A glutamate stands out at our site, midway through three acidic residues in a row on a loop of the target, a DUF1937 domain-containing protein from metagenomes. Let's follow an antibody Fv directed at that loop and its neighbours. Every structure and binding effect here is a prediction from modelled complexes, not a measurement.

Here is the target: MLYWITYYTKKGLKMKIKFRDGLWYFAHPYTCKDEDGNYILGGEEANFRLCCYRAAQLIERGFVIYAPIAHTHPIHLSYPQFVGQSVHDMWYELDNAFIQSAGFTGIILAPLWETSKGCIAEKEMFEGLGREIRHFDYVLNLAQEKWND

And here is the starting antibody: VH: QVQLVQSGGEVKKPGASVKVSCKASGYTLKYDSISWVRQAPGQGLEWMGWITGNNGIAKYAQKVQGRVSMTIDTHTSTANMELRSLRSDDTAVYYCAKKRIIIGDRPPEKPKMVWGQGTTVTVSS VL: DVVMTQSPLSLPVTLGQPASISCRSSQSLVNSDGNTFLSWFQQRPGQSPRRLIYKVSNRASGVPDRFSGSGSGTDFTLKISRVEAEDVGVYYCMQSTNLPYTFGGGTKVEIK

Structure prediction before any mutation:
């Protein structure tokens, strides 16, 4: 089955994307800390926005992706009852349920994933499932099919 | 290693403003936090605030809130602190200090905090 | 703001003897991860401050092992096992668990 989307840029250019086979999990750092391990004010929001920007770049290259941070960050901020360490454990369990159930082809690791405990754990889960491991910078260099209008 | 070089000393009158710069030559401050710390003559260290290069968010100590502005210019690798409506008790040596920002949550084994040399600001009538 | 209280304010010491500086915070310095961001700084006469200890007990790069930090919650201690002439100066604790960051009032170490 062929999957195509068409979108228009702000300048009115018609763009067309042919989606690749498979479903990919996009692992991206979330918590941002200084070199002593202290939290950076606004760091999680900055990582969330960078994750969303990179996810858009992957979609333009035809990847069907799930970015857990893009999913969970807005939910977390919208529900004031979500406080404390047990909430972080809940997000890990939710992400794990997606990894086990959704039939992901593999994981795409964001730049600097090795600085994130979450990304490392997710990579190890995908390795244990025998799934593909890809790196963001590598997949961005792959050719994408474009439509001539 | 990165070094922080601060602007030269200044003499100001009460009511004026001062801008102290802190430059990291050959290095971008995009992934750094800069704290500003002052020390009045014969007194201890007083944290004035900090700013992050990655998102521009600043936080100021209550004592200077409303009179201080901090910026980072990543093109020139320069942090600036401006203190307005100067009073004689703002006479101090002003230091900048930096820590690196890690995009994740795994700190490096050997963190390094770097301090500038200090800038003397004298407020007298 | 978190108030940091150091004692003593002045600490005359004999060369080769131990020294101990106390720091107390007005509230717990333990963050949501269980980390405690309490640092110790040394300022020698005429110099910029230098970080000795971060996260309660970790020595910064290049800091001699005669410096050690300890404590938890609201009570912290910096120890110098054998004071040397180069250790003269003012020592500050600082908390960076809570914004705004705050320093203790300082402890002046001098040789008898």
């Amino acid at each position: 089955m062929l999957y195509w989307i068409t979108y228009y840029t702000k300048k009115g250019l018609k763009m067309k994307i042919k989606f690749r086979d498979g479903l990919w999990y996009f692992a991206h750092p979330y918590t941002c800390k200084d070199e002593d391990g202290n939290y950076i004010l606004g760091g999680e929001e900055a990582n969330f926005r960078l994750c969303c920007y990179r996810a858009a770049q992957l979609i333009e290259r035809g990847f069907v992706i799930y970015a857990p941070i893009a999913h969970t960050h807005p939910i977390h901020l919208s529900y004031p009852q979500f406080v404390g360490q047990s909430v972080h454990d809940m997000w890990y369990e939710l992400d794990n349920a997606f990894i086990q159930s959704a039939g992901f082809t593999g994981i795409i690791l964001a730049p600097l994933w090795e600085t994130s405990k979450g990304c490392i754990a997710e990579k190890e889960m995908f390795e244990g499932l025998g799934r593909e491991i890809r790196h963001f910078d590598y997949v961005l260099n792959l050719a994408q099919e474009k439509w001539n209008d | 290693q990165v070094q922080l070089v601060q602007s030269g000393g200044e003499v100001k009158k009460p009511g004026a403003s001062v801008k102290v710069s802190c430059k990291a030559s050959g290095y971008t401050l995009k992934y750094d936090s800069i704290s500003w710390v002052r020390q009045a003559p014969g007194q201890g260290l007083e944290w004035m605030g900090w700013i992050t290069g990655n998102n521009g968010i600043a936080k100021y100590a209550q004592k200077v809130q409303g009179r201080v502005s901090m910026t980072i210019d990543t093109h020139t690798s320069t942090a600036n602190m401006e203190l307005r409506s100067l009073r004689s008790d703002d006479t101090a040596v002003y230091y900048c200090a930096k820590k690196r920002i890690i995009i994740g949550d795994r700190p490096p084994e050997k963190p390094k905090m770097v301090w500038g040399q200090g800038t003397t600001v004298t407020v007298s009538s | 703001d978190v108030v940091m209280t150091q004692s003593p304010l002045s600490l005359p010491v004999t060369l080769g003897q131990p020294a101990s500086i106390s720091c107390r915070s007005s509230q717990s310095l333990v963050n949501s991860d269980g980390n405690t961001f309490l640092s110790w700084f040394q300022q020698r006469p005429g110099q910029s401050p230098r970080r000795l200890i971060y996260k309660v007990s970790n020595r910064a790069s290049g800091v001699p092992d005669r410096f050690s930090g300890s404590g938890s919650g609201t009570d912290f201690t910096l120890k110098i096992s054998r004071v040397e002439a180069e250790d003269v100066g003012v020592y500050y604790c600082m908390q960076s668990t809570n914004l705004p960051y705050t320093f203790g009032g300082g402890t002046k170490v001098e040789i008898k």

Numbering runs sequentially along each chain. Antibody residues are marked VH or VL, and unmarked residues are the target's. Our glutamate is Glu35. CDR-H3 reaches from it across to Thr115 and Lys117, CDR-H2 meets Ile40 and Leu41, and VL lies against Asp36 and Asn38. We compare each variant with the parent sequence, the best design so far.

## VH R100K+I103A

We begin with two CDR-H3 mutations, which together score level with the parent. VH Lys100 keeps the arginine's backbone hydrogen bonds to Glu35. VH Ala103 still touches Leu112 but loses the isoleucine's contacts with Pro29 and Asn47, at no apparent net cost. We keep neither.

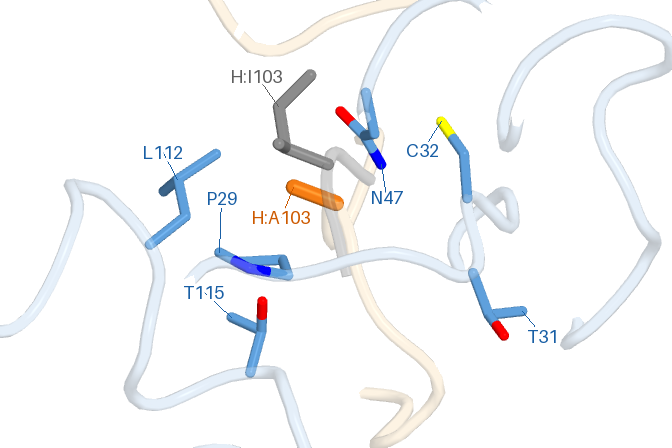
VH I103A near Pro29, Asn47 and Leu112, with the old side chain gray, the new one orange and target residues blue. Here and below, any dashes link polar atoms that lie close in one sampled model; the discussion ignores those that don't recur across predictions.

## VH R100L+R106I

Replacing two CDR-H3 arginines is predicted to boost binding. VH Leu100 preserves the Glu35 contacts. VH Ile106 gives up Glu114 and Ile120, stays against Thr115 and Lys117, and adds Ser116. Removing a positive charge beside Lys117 may help, as may a new salt bridge from VL Arg51 to Glu35, though we cannot separate the mutations. Both enter the parent sequence.

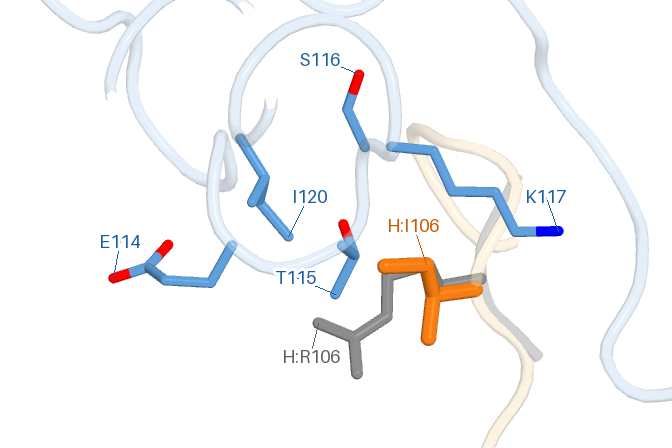
VH R106I beside Glu114, Thr115, Ser116, Lys117 and Ile120.

## VH G104T+K112N

With this CDR-H3 pair, the modelled interface deteriorates sharply. VH Asn112 retains the lysine's backbone hydrogen bond to Glu35. But where VH Gly104 bonded to the backbones of Thr31 and Lys33, threonine finds no lasting contact. Perhaps the loop needs glycine's small size or unusual backbone angles. The parent stands.

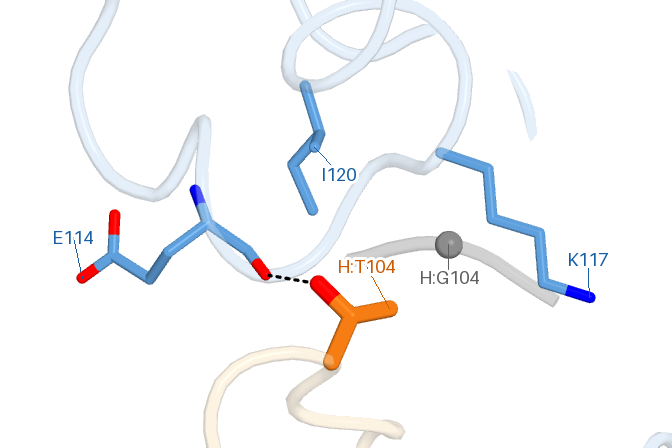
VH G104T near Glu114, Lys117 and Ile120, with the old binder laid onto the new pose.

## VH D105S

One step along CDR-H3, serine is predicted to diminish binding greatly. VH Asp105 lay against Thr31, Lys33 and Lys117 and hydrogen-bonded to the backbones of Thr115 and Lys117. Serine keeps only the Lys33 contact. An acidic group between two lysines plausibly anchors the loop, and we retain it.

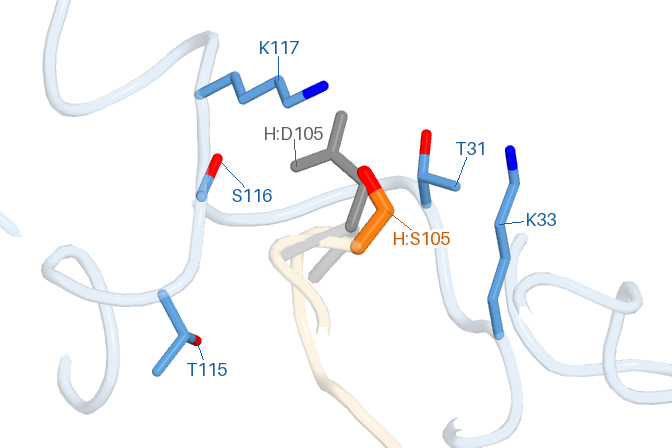
VH D105S among Thr31, Lys33, Thr115 and Lys117.

## VL F37I

Over in CDR-L1, this mutation scores below the parent. The phenylalanine covers Asp36, Gly37 and Asn38, whereas isoleucine reaches only Asn38, and several CDR-H3 contacts with Glu35 also disappear. A flat ring seems better suited to lying over a glycine-containing stretch, so it stays.

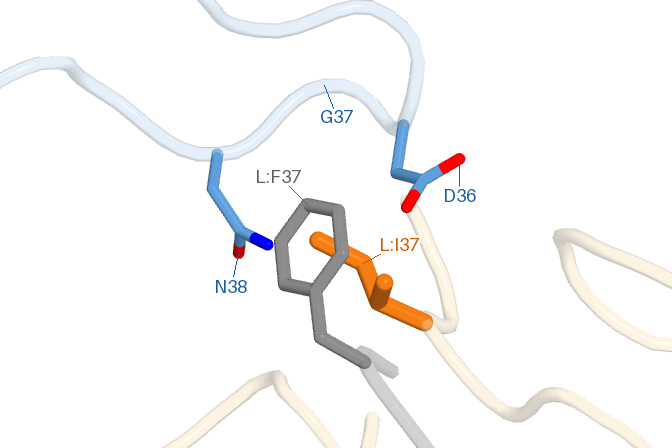
VL F37I facing Asp36, Gly37 and Asn38.

## VH W50A+G104T

Here we change CDR-H2 and CDR-H3 together, and the pair is expected to hurt badly. No reliable pose emerges, so we can only reason from the parent. Alanine removes the large ring that VH Trp50 rests on Leu41, and threonine again replaces the closely bonded glycine. Either could be responsible, and we discard both.

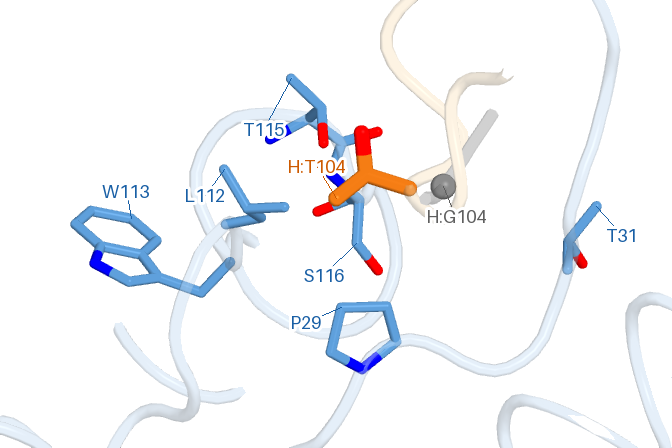
VH G104T near Pro29, Thr31 and Thr115, with the variant laid onto the earlier design's pose.

## VL F37Y

Adding a hydroxyl to the CDR-L1 ring gives a variant that scores far below the parent. The model cannot place it with confidence. The ring's contact with Asp36, Gly37 and Asn38 may leave no room for an extra polar group, but that is a guess. We stay with phenylalanine.

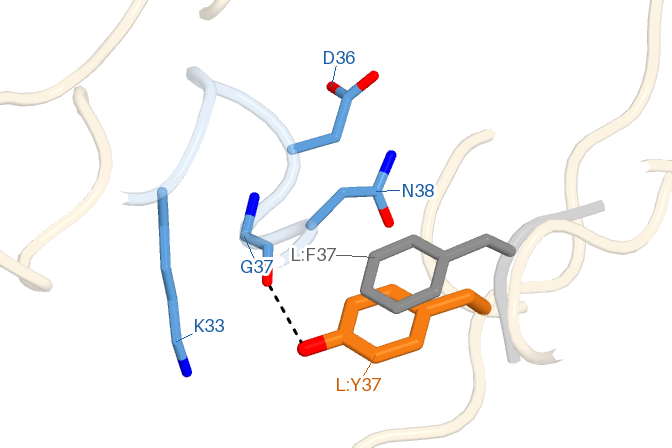
VL F37Y beside Lys33, Asp36, Gly37 and Asn38.

## VH I102F+P108I

These CDR-H3 mutations are predicted to bind much more weakly together, again without a trustworthy pose. In the parent, VH Ile102 bonds to the Lys33 backbone and touches Thr115, while VH Pro108 sits against Glu35. Extra bulk or the loss of proline's rigidity could upset the loop. Neither goes forward.

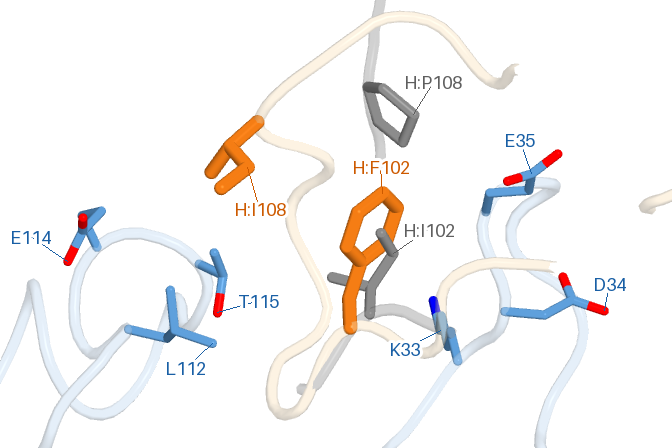
VH I102F+P108I near Lys33, Glu35 and Thr115.

## VH I103Y+P111L

Another CDR-H3 pair is expected to hurt severely, and its placement is too uncertain to read. VH Ile103 had nestled against Pro29 and Leu112, and VH Pro111 against Glu35. Tyrosine may overfill a spot that accepted alanine, or the proline may be needed for loop shape. The parent is unchanged.

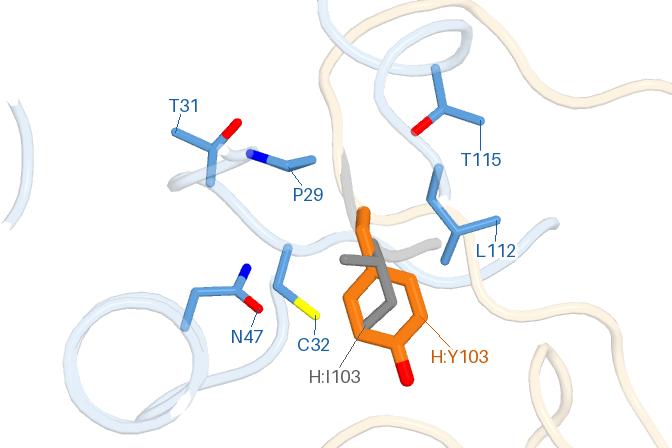
VH I103Y near Pro29, Asn47 and Leu112.

## VH N54I+K112Q

With one mutation in CDR-H2 and one in CDR-H3, the modelled interface improves. VH Asn54 only grazed Cys32, while isoleucine also brushes Ile40, Gly43 and Ala46, a largely nonpolar patch that should suit it. VH Gln112 keeps the backbone bond to Glu35, and hydrogen bonds around VH Ile103 and VH Gly104 change partners. We cannot divide the credit, and we carry both forward.

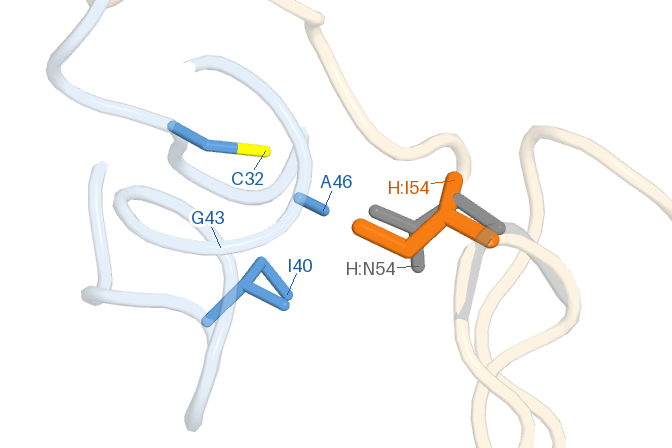
VH N54I beside Cys32, Ile40, Gly43 and Ala46.

## VH D105F+M113L

This CDR-H3 combination is predicted to diminish binding substantially. VH Phe105 keeps Lys33 and the Thr115 backbone bond, but trades the aspartate's contacts with Thr31 and Lys117 for Glu35 and Gly37. VH Leu113, like methionine, hardly meets Glu35. As with serine, losing the aspartate's hold on Lys117 is a likely cause. We drop both.

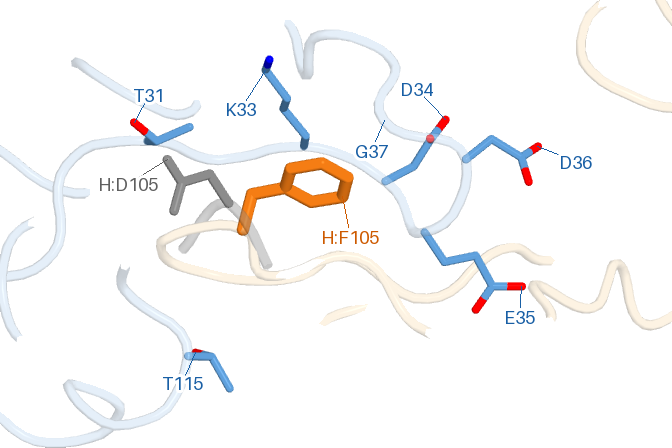
VH D105F among Thr31, Lys33, Glu35, Gly37 and Thr115.

## VH L100H + VL F37L

Pairing these CDR-H3 and CDR-L1 mutations yields a design predicted to bind more weakly. VH His100 makes the same Glu35 contacts as leucine. VL Leu37, however, keeps only Asn38 and lets go of Asp36 and Gly37. That echoes isoleucine at this position and casts suspicion on the missing ring. We keep the parent.

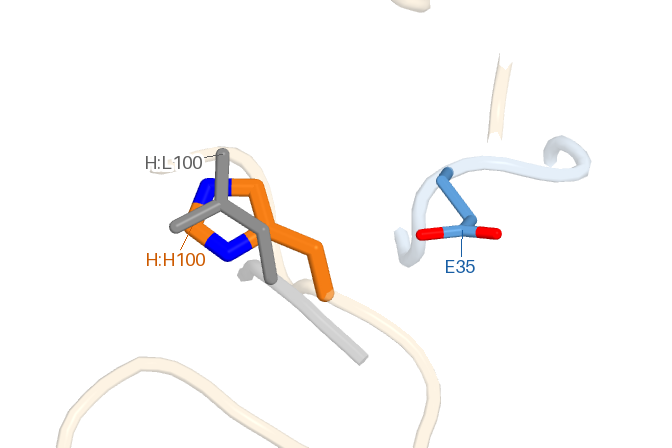
VH L100H next to Glu35.

## VH T52S

Trimming a methyl group from CDR-H2 is expected to help. Both threonine and serine merely skim Ile40, so the local contact does not explain it. The gains lie elsewhere: VH Met113 bonds to Glu35, VL Asn31 bonds to Asn38, and VL Asp33 meets Tyr39. The antibody may settle a little differently. Serine joins the parent sequence.

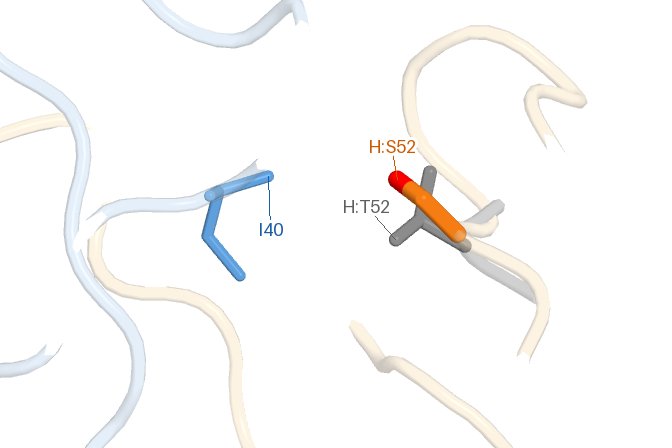
VH T52S next to Ile40.

## VH G104T + VL T97P

This variant, spanning CDR-H3 and CDR-L3, scores far below the parent and has no dependable pose. VH Gly104 had bonded to Lys33 and Thr115, while VL Thr97 scarcely reached Asn38. VH G104T is never tested alone, but its poor showing with different partners makes it the likelier cause. We adopt neither.

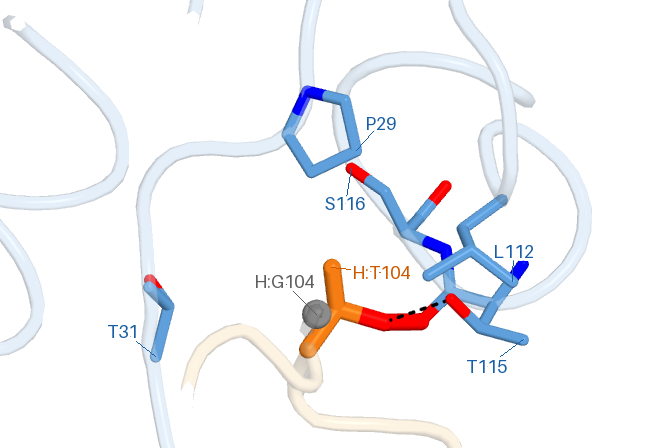
VH G104T near Pro29, Thr31, Leu112 and Thr115.

## VL L99F

In CDR-L3, this mutation leaves predicted binding essentially unchanged. Phenylalanine rests on Leu41, which leucine only just reached, but the bonds from VH Met113 to Glu35 and from VL Asn31 to Asn38 are lost. The nonpolar gain may be offset by those losses, and leucine stays.

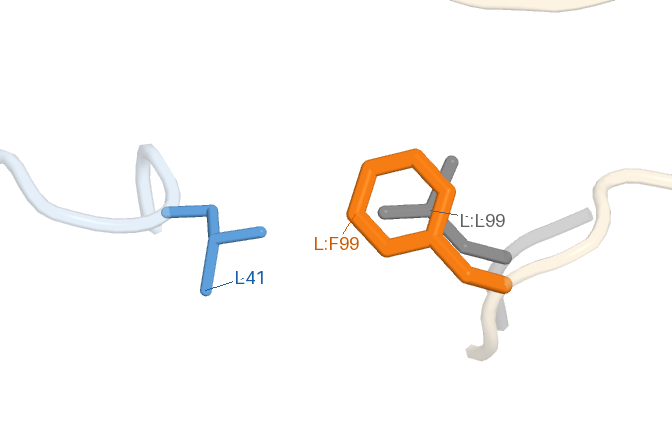
VL L99F next to Leu41.

## VH L100K + VL L99F

Combining that CDR-L3 mutation with a CDR-H3 lysine also scores about even with the parent. VH Lys100 repeats leucine's Glu35 contacts without forming a salt bridge, so opposite charge brings no evident reward. This time VL Phe99 holds no consistent contact with the target. Neither is kept.

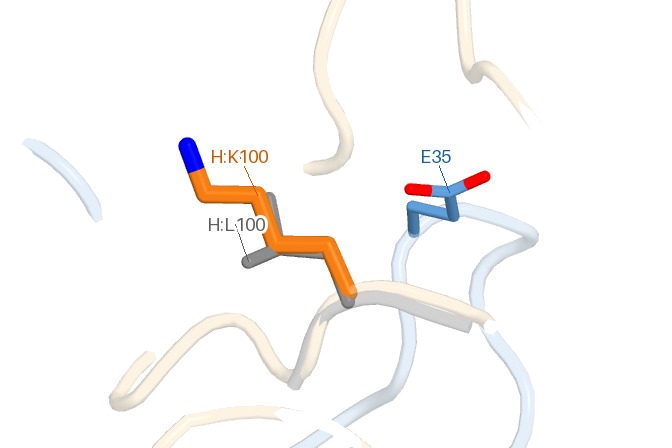
VH L100K next to Glu35.

## VH L100I + VL F37I

With isoleucine in both CDR-H3 and CDR-L1, the modelled interface deteriorates. VH Ile100 keeps the backbone bonds to Glu35 but no longer packs against it, and VL Ile37 again reaches only Asn38. Since VL F37I scores below its parent even alone, it may account for the decline. We set both aside.

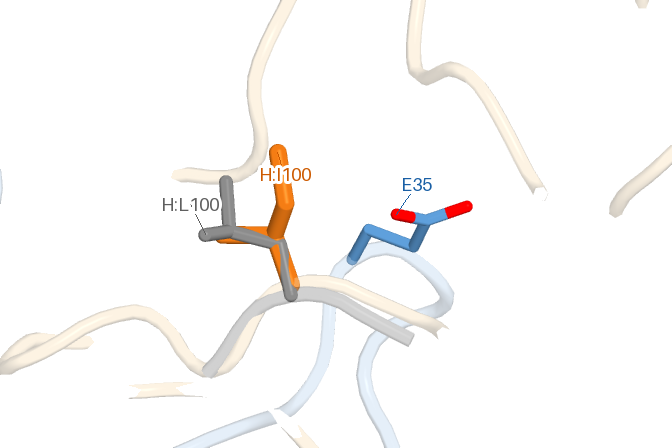
VH L100I next to Glu35.

## What this target wants

The best design carries VH T52S+N54I+R100L+R106I+K112Q. It scores far above the start, although its predicted interface is only moderately confident.

Here is its sequence: VH: QVQLVQSGGEVKKPGASVKVSCKASGYTLKYDSISWVRQAPGQGLEWMGWISGINGIAKYAQKVQGRVSMTIDTHTSTANMELRSLRSDDTAVYYCAKKLIIIGDIPPEKPQMVWGQGTTVTVSS VL: DVVMTQSPLSLPVTLGQPASISCRSSQSLVNSDGNTFLSWFQQRPGQSPRRLIYKVSNRASGVPDRFSGSGSGTDFTLKISRVEAEDVGVYYCMQSTNLPYTFGGGTKVEIK

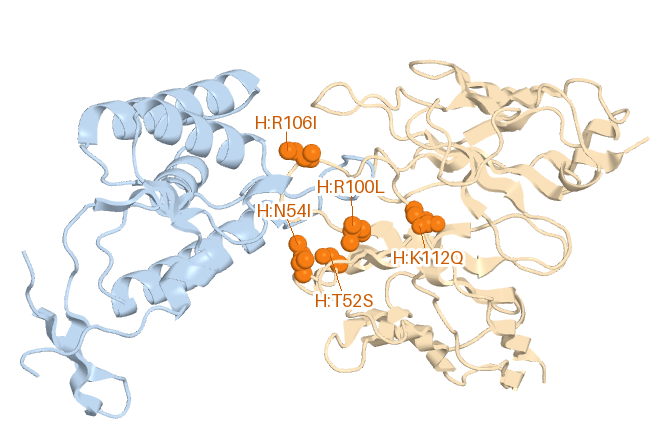
The final complex, with the target pale blue, the binder pale orange and side chains that differ from the start as orange spheres.

The predictions favor a CDR-H3 that grips Lys33, Glu35 and Thr115 through backbone hydrogen bonds. That means keeping VH Asp105 between the target's lysines and, very probably, VH Gly104 beside it. They also favor VL Phe37 over Asp36, Gly37 and Asn38, where neither aliphatic side chains nor tyrosine substitute well.

Around that core, the preferred model has serine at VH 52, nonpolar residues at VH 54, 100 and 106, and glutamine at VH 112, though only the serine is tested alone. VH Trp50 covers Ile40 and Leu41, while VH Lys99 and VL Arg51 pair with Asp36. The predictions caution against aromatic bulk at VH 102 and 103 and against replacing VH Trp50, VH Pro108 or VH Pro111, all on evidence from paired mutations. And Glu35, for all its charge, seems to ask less for another positive side chain than for a well-placed backbone.